Side-chain changes in a minibinder against a Listeria DUF5072 family protein

The target is a DUF5072 family protein from Listeria, possibly a single domain of it.

Target sequence: MLERLSFTYIVQETVVRIEEQTDYPCLDFLPLRGEGAYFALETDEQEDVDSKTAWKTAYRYFIHAYAPTKAVLYAMIEQAEVSLRTKIALPPGYDIERQAGAGKQKMEMLAEDQFHAKIGFETVILHGDKMNF

Starting minibinder sequence: SREEVERFARDIERYIELRRARGLLEPGSAEYRRLESALSSPERAARWFESPQIRERFERALREALRQ

Structure prediction before any mutation:
């Protein structure tokens, strides 16, 4: 059985994926203030998932998108979701069981030229096989 | 401006060189790939430069690295 990956590892790999495959930069923290169009990741929770066949951990986080217009915001959301349909890179011995949106979304206008969306996301990682000792 | 973005890109290159020389930046790591992605084109460097939150955080990291 391998050790759990740190939540920081998951966040950094997700930030890199978003920056590589979208038109927008991505922060690994929520800024107090910001301008323009960008993403920011917020950690939510880490949970060991009990399974008869595998050791696995769920990493739940939010993808925040900020944009000057609603049109840009919707484009950002689509790009982020598409970018994460492909599993992030992991070290040898780890595998992703699930990487998908959590179905939780919130959208709001913060100001006349600032729109915000918050999308729940989950990455479930296998780090040990109980059946193959 | 374009000149400012080019200077920023050179600063990213400098940061990579400093961190690599000190053994603090592994090739293939997320941090390394993120920095390389920002350098992969003038447009991507500009996206970082034009995001004040990213630019300011990076400039702070570079200043810290230069003090060491």
């Amino acid at each position: 059985m391998l050790e759990r990956l740190s939540f920081t590892y998951i966040v950094q790999e997700t930030v890199v994926r978003i920056e590589e495959q979208t038109d927008y930069p991505c922060l690994d923290f929520l800024p107090l203030r910001g301008e323009g169009a960008y993403f920011a990741l917020e950690t939510d929770e880490q949970e060991d998932v009990d399974s008869k066949t595998a050791w696995k951990t769920a990493y739940r986080y939010f993808i925040h998108a900020y944009a000057p217009t609603k049109a840009v915001l919707y484009a950002m959301i689509e790009q982020a979701e598409v970018s994460l349909r492909t599993k992030i890179a992991l070290p040898p011995g780890y595998d992703i069981e699930r990487q998908a949106g959590a179905g939780k979304q919130k959208m709001e206008m913060l100001a006349e030229d600032q729109f915000h969306a918050k999308i729940g996301f989950e990455t479930v990682i296998l780090h040990g096989d109980k059946m193959n000792f | 401006s374009r000149e400012e973005v080019e200077r920023f890109a050179r600063d990213i290159e400098r940061y990579i060189e400093l961190r690599r020389a000190r053994g603090l930046l592994e090739p293939g790591s997320a941090e390394y790939r993120r920095l390389e992605s920002a350098l992969s084109s003038p447009e991507r460097a500009a996206r970082w430069f034009e995001s004040p939150q990213i630019r300011e955080r990076f400039e702070r990291a570079l200043r810290e690295a230069l003090r060491q």

All structures and effects described here come from structure prediction rather than measurement, and real binding may differ.

Round 1 puts tyrosine in place of the binder's Trp48, a helix 3 residue that lies against target Glu19 and hydrogen bonds to it. The change is predicted to impair binding, and the starting design stays the baseline. The variant cannot be placed reliably on the target. The smaller phenol ring may be unable to reproduce the packing and hydrogen-bond geometry of the indole.

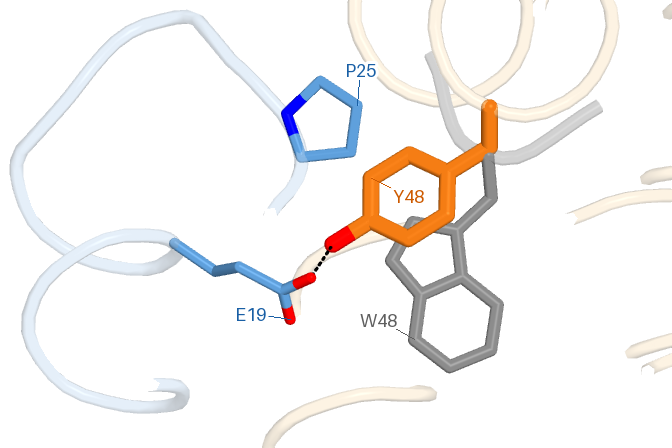
Tyrosine (orange) in place of binder Trp48 (gray), with target Glu19 and Pro25 (blue). Throughout, dashed lines are the polar contacts of just the one model drawn; a bond that most other predictions lack is treated as absent in the text.

Round 2 combines asparagine in place of Arg33, on binder helix 2, with phenylalanine in place of Gln53, on helix 4. The arginine forms a salt bridge with target Glu13 and touches Val16. The glutamine contacts target Leu27, Pro31, Gly34 and Tyr38 and hydrogen bonds to the backbone of the target's own Arg33. Computed binding goes down, and the binder's position becomes uncertain. Both changes could remove polar interactions, but their effects cannot be separated.

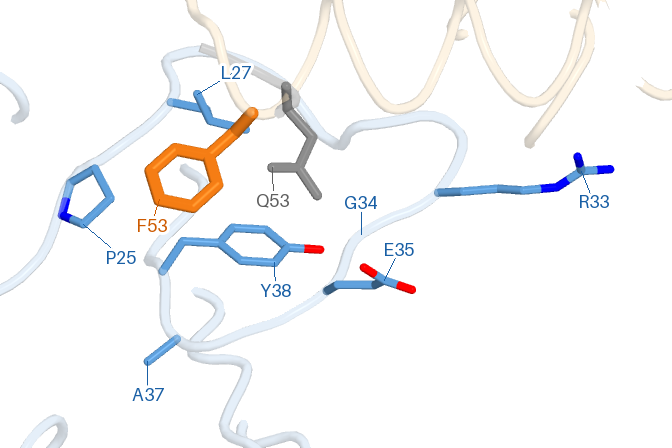
Phenylalanine in place of binder Gln53, with target residues including Leu27, Gly34 and Tyr38.

In round 3, the binder has alanine in place of Arg44 and leucine in place of Ile54. Arg44, on helix 3, hydrogen bonds to the backbone of target Glu19 and Glu20, while Ile54, on helix 4, rests on target Pro25 and Leu27. The pair is predicted to be deleterious, with no dependable model of the complex. The cause could be the missing hydrogen-bond donor, the altered hydrophobic shape, or both.

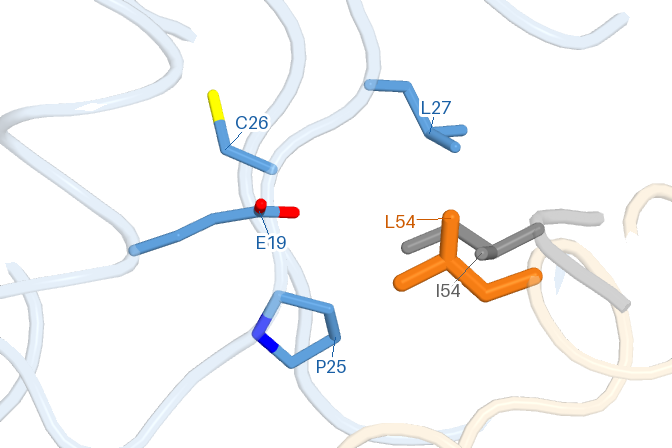
Leucine in place of binder Ile54, near target Pro25, Cys26 and Leu27.

Round 4 tests lysine in place of Arg44 and arginine in place of Gln53, binder residues that hydrogen bond to the target backbone at Glu19 and Glu20 and at Arg33, respectively. Predicted binding is essentially unchanged, and neither change is kept. Both new residues preserve those bonds. Position 53 loses its packing, while binder Ser37, Arg47 and Trp48 gain contacts with target Glu19, Tyr24 and Pro25, respectively. Long hydrogen-bond donors appear acceptable at both sites, at least together.

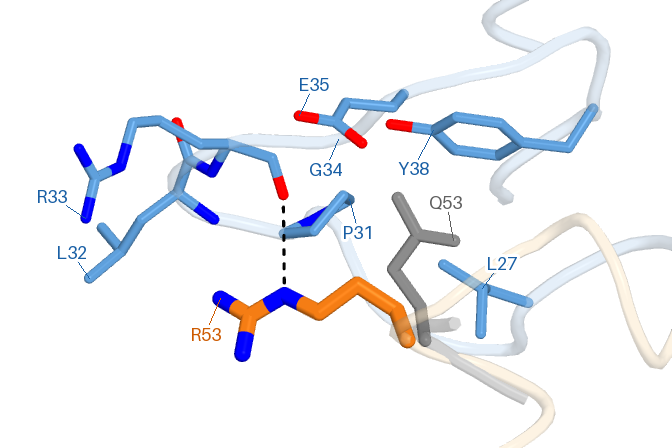
Arginine in place of binder Gln53, with target residues including Pro31, Arg33 and Gly34.

Round 5 pairs tyrosine in place of the binder's Arg34 with aspartate in place of its Ile54. Arg34, on helix 2, lies across target Val15, Val16 and Glu19, forms a salt bridge with Glu19 and hydrogen bonds to the Cys26 backbone. Ile54 covers target Pro25 and Leu27. The combination is expected to reduce affinity, and no clear binding mode emerges. Losing the salt bridge or setting a charge against a nonpolar patch could each be responsible.

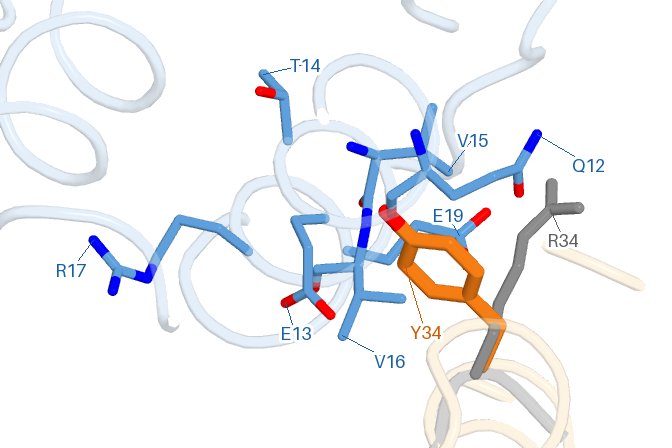
Tyrosine in place of binder Arg34, overlaid on the baseline pose near target Val15, Val16 and Glu19.

Round 6 introduces only asparagine in place of Gln53, the binder residue that reaches the target loop around Pro31, Arg33 and Gly34. Predicted binding is reduced, and the complex is too uncertain to assign contacts. Asparagine keeps the amide but is one methylene shorter, which suggests that reach matters here.

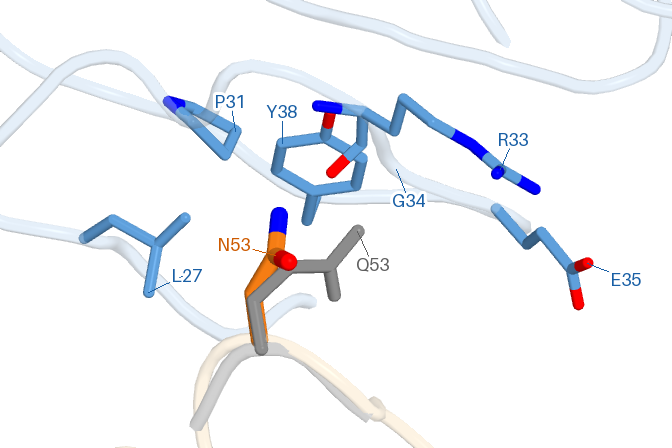
Asparagine in place of binder Gln53, overlaid on the baseline pose near target Pro31, Arg33, Gly34 and Tyr38.

In round 7, alanine in place of binder Arg33 trims away the side chain that meets target Glu13 and Val16. This is predicted to impair binding and leaves the binder without a reliable placement. The arginine therefore seems to matter in its own right, probably through both its charge and its long aliphatic stem.

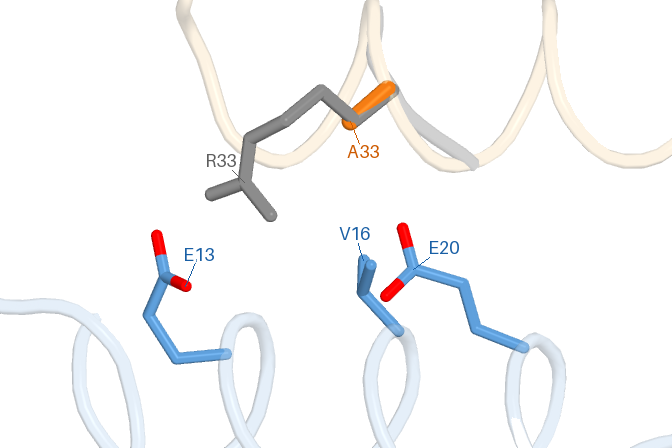
Alanine in place of binder Arg33, overlaid on the baseline pose near target Glu13, Val16 and Glu20.

Round 8 places phenylalanine in place of binder Arg34, which engages target Val15, Val16, Glu19 and Cys26. Computed binding falls, and the bound arrangement is unresolved. An aromatic ring could in principle cover the valines, but it can neither pair with the glutamate nor donate a hydrogen bond, a likely source of the loss.

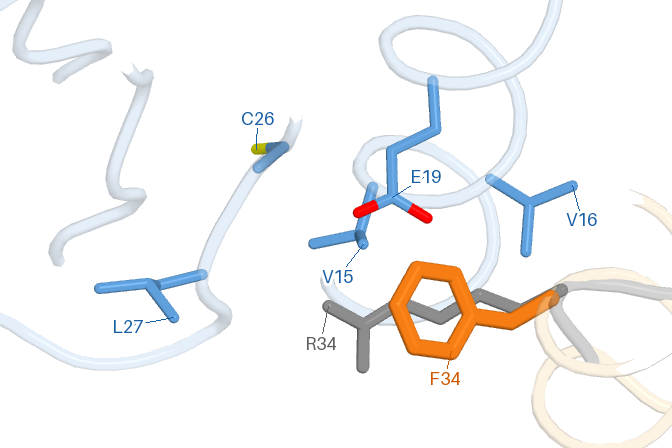
Phenylalanine in place of binder Arg34, overlaid on the baseline pose near target Val15, Val16, Glu19 and Cys26.

Round 9 reverses the charge at the same site, with glutamate in place of Arg34, the salt-bridge partner of target Glu19. The change is predicted to be deleterious. No trustworthy contacts are available, but repulsion between the carboxylates would plausibly add to the loss of the arginine's bonds.

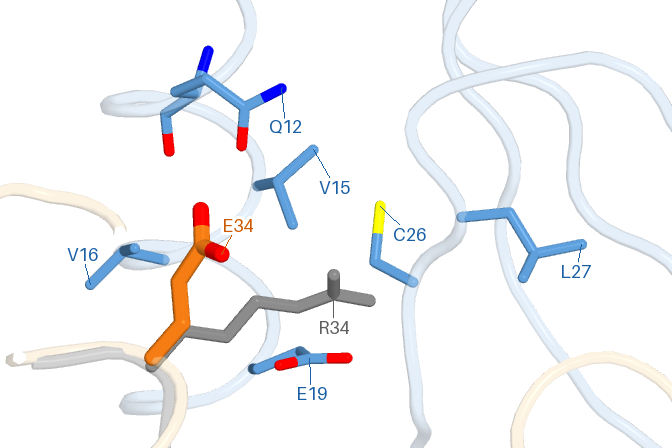
Glutamate in place of binder Arg34, overlaid on the baseline pose near target Val15, Val16, Glu19 and Cys26.

Round 10 puts isoleucine in place of Arg47 on binder helix 3. The arginine engages target Asp23 through packing, a salt bridge and a hydrogen bond to its backbone. Predicted binding is greatly improved, and this variant becomes the baseline. Ile47 sits against target Tyr24, binder Arg44 takes over the packing and salt bridge with Asp23, and binder Ser37 meets target Glu19. Binder Gln53 gives up its contacts with target Leu27, Pro31 and Arg33. A compact hydrophobic residue probably suits the tyrosine ring, while the aspartate still has a partner.

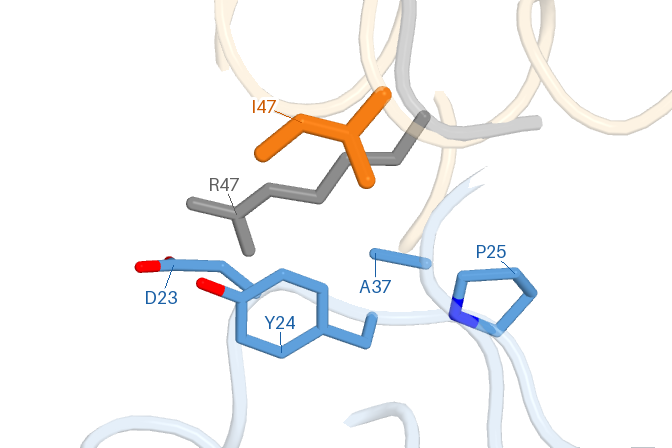
Isoleucine in place of Arg47, with the earlier binder overlaid on the new pose near target Asp23, Tyr24 and Pro25.

Round 11 combines alanine in place of the binder's Glu36 with lysine in place of its Arg44. Glu36, on helix 2, has no consistent target contact. Arg44 now pairs with target Asp23 and hydrogen bonds to the backbone of Glu20 and Thr22. Computed binding goes up, and both changes are carried forward. Ala36 likewise makes no consistent contact. Lys44 bonds to the backbone of target Glu19 and Thr22 and touches Asp23 without a salt bridge. These contacts do not clearly explain the gain, and neither change can be credited alone.

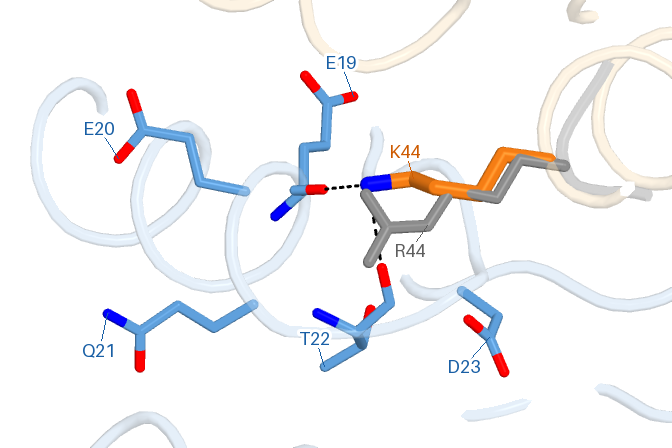
Lysine in place of binder Arg44, beside target residues Glu19 through Asp23.

Round 12 tests valine in place of binder Gln53, which in this baseline touches target Gly34 and Tyr38 and hydrogen bonds to the Glu35 backbone. The change is expected to reduce affinity and is dropped. Val53 contacts target Leu27 and Pro31, and binder Arg57 meets target Phe29. However, position 53 and binder Ser51 lose their bonds to the Glu35 backbone, and Trp48 loses one to the backbone of target Asp23. The added nonpolar contact apparently does not make up for them.

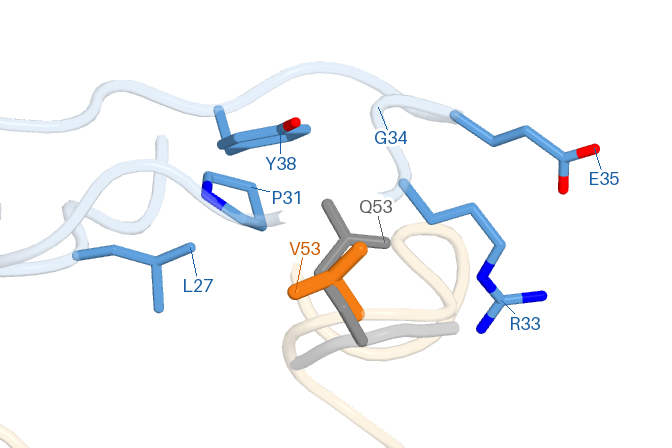
Valine in place of binder Gln53, with target residues including Leu27, Pro31 and Glu35.

Round 13 has asparagine in place of Ser51, a residue in the binder loop before helix 4 that hydrogen bonds to the backbone of target Glu35. Predicted binding is reduced. Asn51 bonds instead to the backbone of target Ala37 and touches Tyr38, and binder Arg57 reaches target Phe29. Meanwhile, binder Ala30 leaves target Gln12, Gln53 leaves Tyr38, and Trp48 loses its bond to target Asp23. The larger residue may nudge the binder away from its earlier fit.

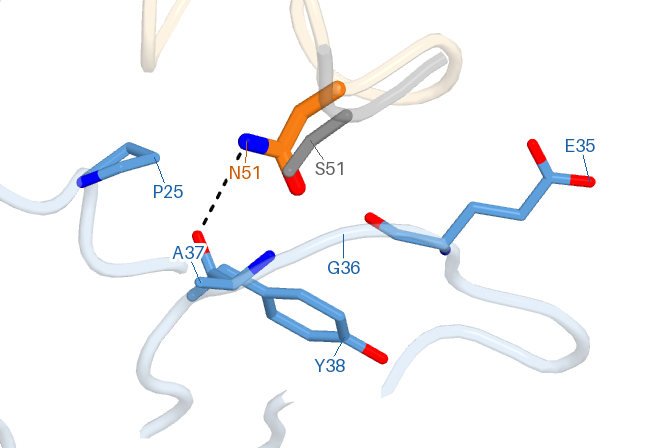
Asparagine in place of binder Ser51, near target Glu35, Ala37 and Tyr38.

Round 14 introduces tryptophan in place of Ile47, the binder residue resting on target Tyr24. Computed binding drops sharply. Trp47 touches target Ala37 and Pro68 as well as Tyr24, but neighboring Trp48 loses both its contact with Tyr24 and its bond to the target Asp23 backbone. The bulky ring seems to gain its contacts at the expense of more valuable ones next door.

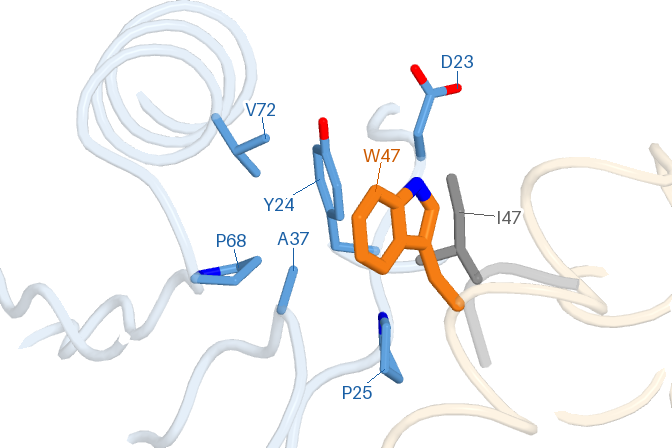
Tryptophan in place of binder Ile47, with target residues including Tyr24, Ala37 and Pro68.

In round 15, the binder carries leucine in place of Arg34, which still spans target Val15 and Val16 and bonds to Glu19 and the Cys26 backbone. The change is predicted to be strongly deleterious, and no credible bound structure results. As with phenylalanine, hydrophobic character alone appears unable to replace the arginine's polar interactions.

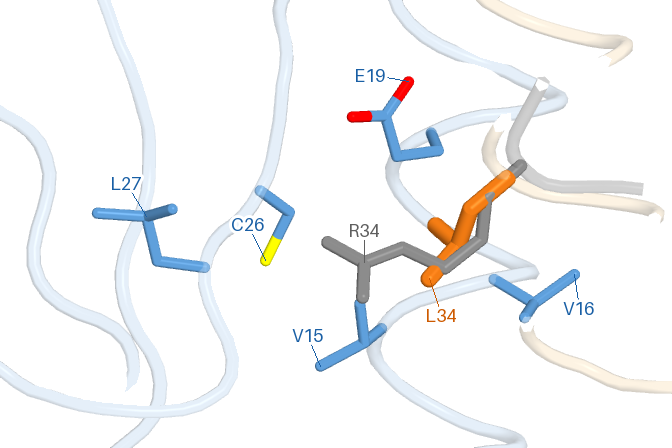
Leucine in place of binder Arg34, near target Val15, Val16, Glu19 and Cys26.

Round 16 puts alanine in place of Ser37, on binder helix 2 against target Glu19. This is expected to enhance affinity, and the variant becomes the baseline. The alanine touches both Glu19 and Glu20 of the target, although binder Gln53 loses contact with target Tyr38. A methyl group may fit the aliphatic parts of these glutamates better than a hydroxyl-bearing side chain, and alanine's preference for helices could also help.

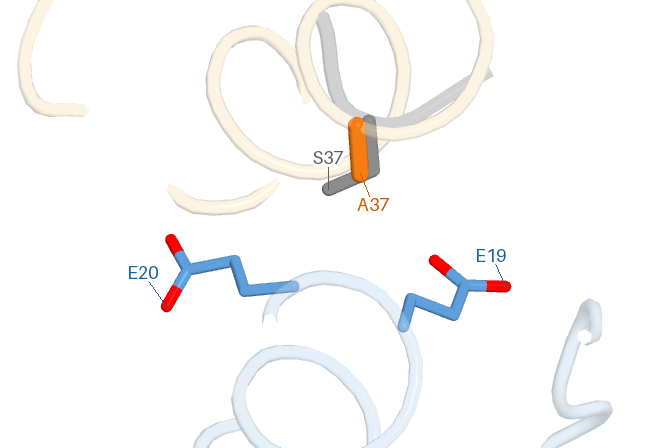
Alanine in place of binder Ser37, beside target Glu19 and Glu20.

Round 17 tests arginine in place of binder Ile47, returning the starting residue to a site that now contacts target Tyr24. The change is predicted to impair binding and is not kept. Arg47 touches Tyr24 but does not recover its salt bridge with target Asp23. Binder Lys44, Gln53 and Arg57 gain interactions with target Glu20, Tyr38 and Asp28, respectively, yet Trp48 loses its hold on Asp23 and Tyr24. Together with round 14, this suggests that isoleucine works partly by leaving room for Trp48.

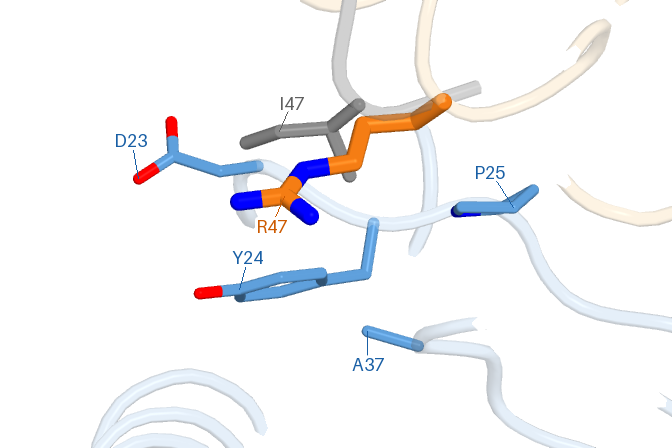
Arginine in place of binder Ile47, near target Asp23, Tyr24 and Pro25.

The best design is the baseline from round 16, with alanine in place of both Glu36 and Ser37, lysine in place of Arg44 and isoleucine in place of Arg47. Its predicted binding is far better than that of the starting design, and its interface is modelled with confidence.

Final minibinder sequence: SREEVERFARDIERYIELRRARGLLEPGSAEYRRLAAALSSPEKAAIWFESPQIRERFERALREALRQ

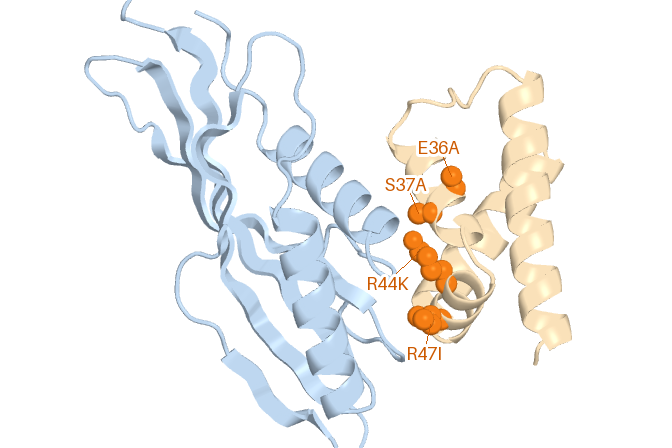
The final complex, with the target in pale blue, the binder in pale orange and the side chains that differ from the start as orange spheres.

The predictions favor a binder that meets the target's acidic helix with arginines at positions 33 and 34, pairing with target Glu13 and Glu19 while covering Val15 and Val16. Alanine is preferred to serine at binder position 37, against target Glu19 and Glu20. Along the target segment from Glu19 to Leu27, the favored binder residues are a long, positively charged hydrogen-bond donor at 44, a compact hydrophobic isoleucine at 47 and tryptophan at 48. Binder Ile54 covers target Pro25 and Leu27, although it is only ever changed alongside another residue. A small serine at 51 and a long polar glutamine at 53 hold the target backbone at Glu35.

The predictions disfavor truncating binder Arg33, placing hydrophobic or acidic residues at 34, and using tyrosine at 48, asparagine at 51 or shorter side chains at 53. They also disfavor long or bulky residues at 47, where additional contacts come with a loss of those made by Trp48.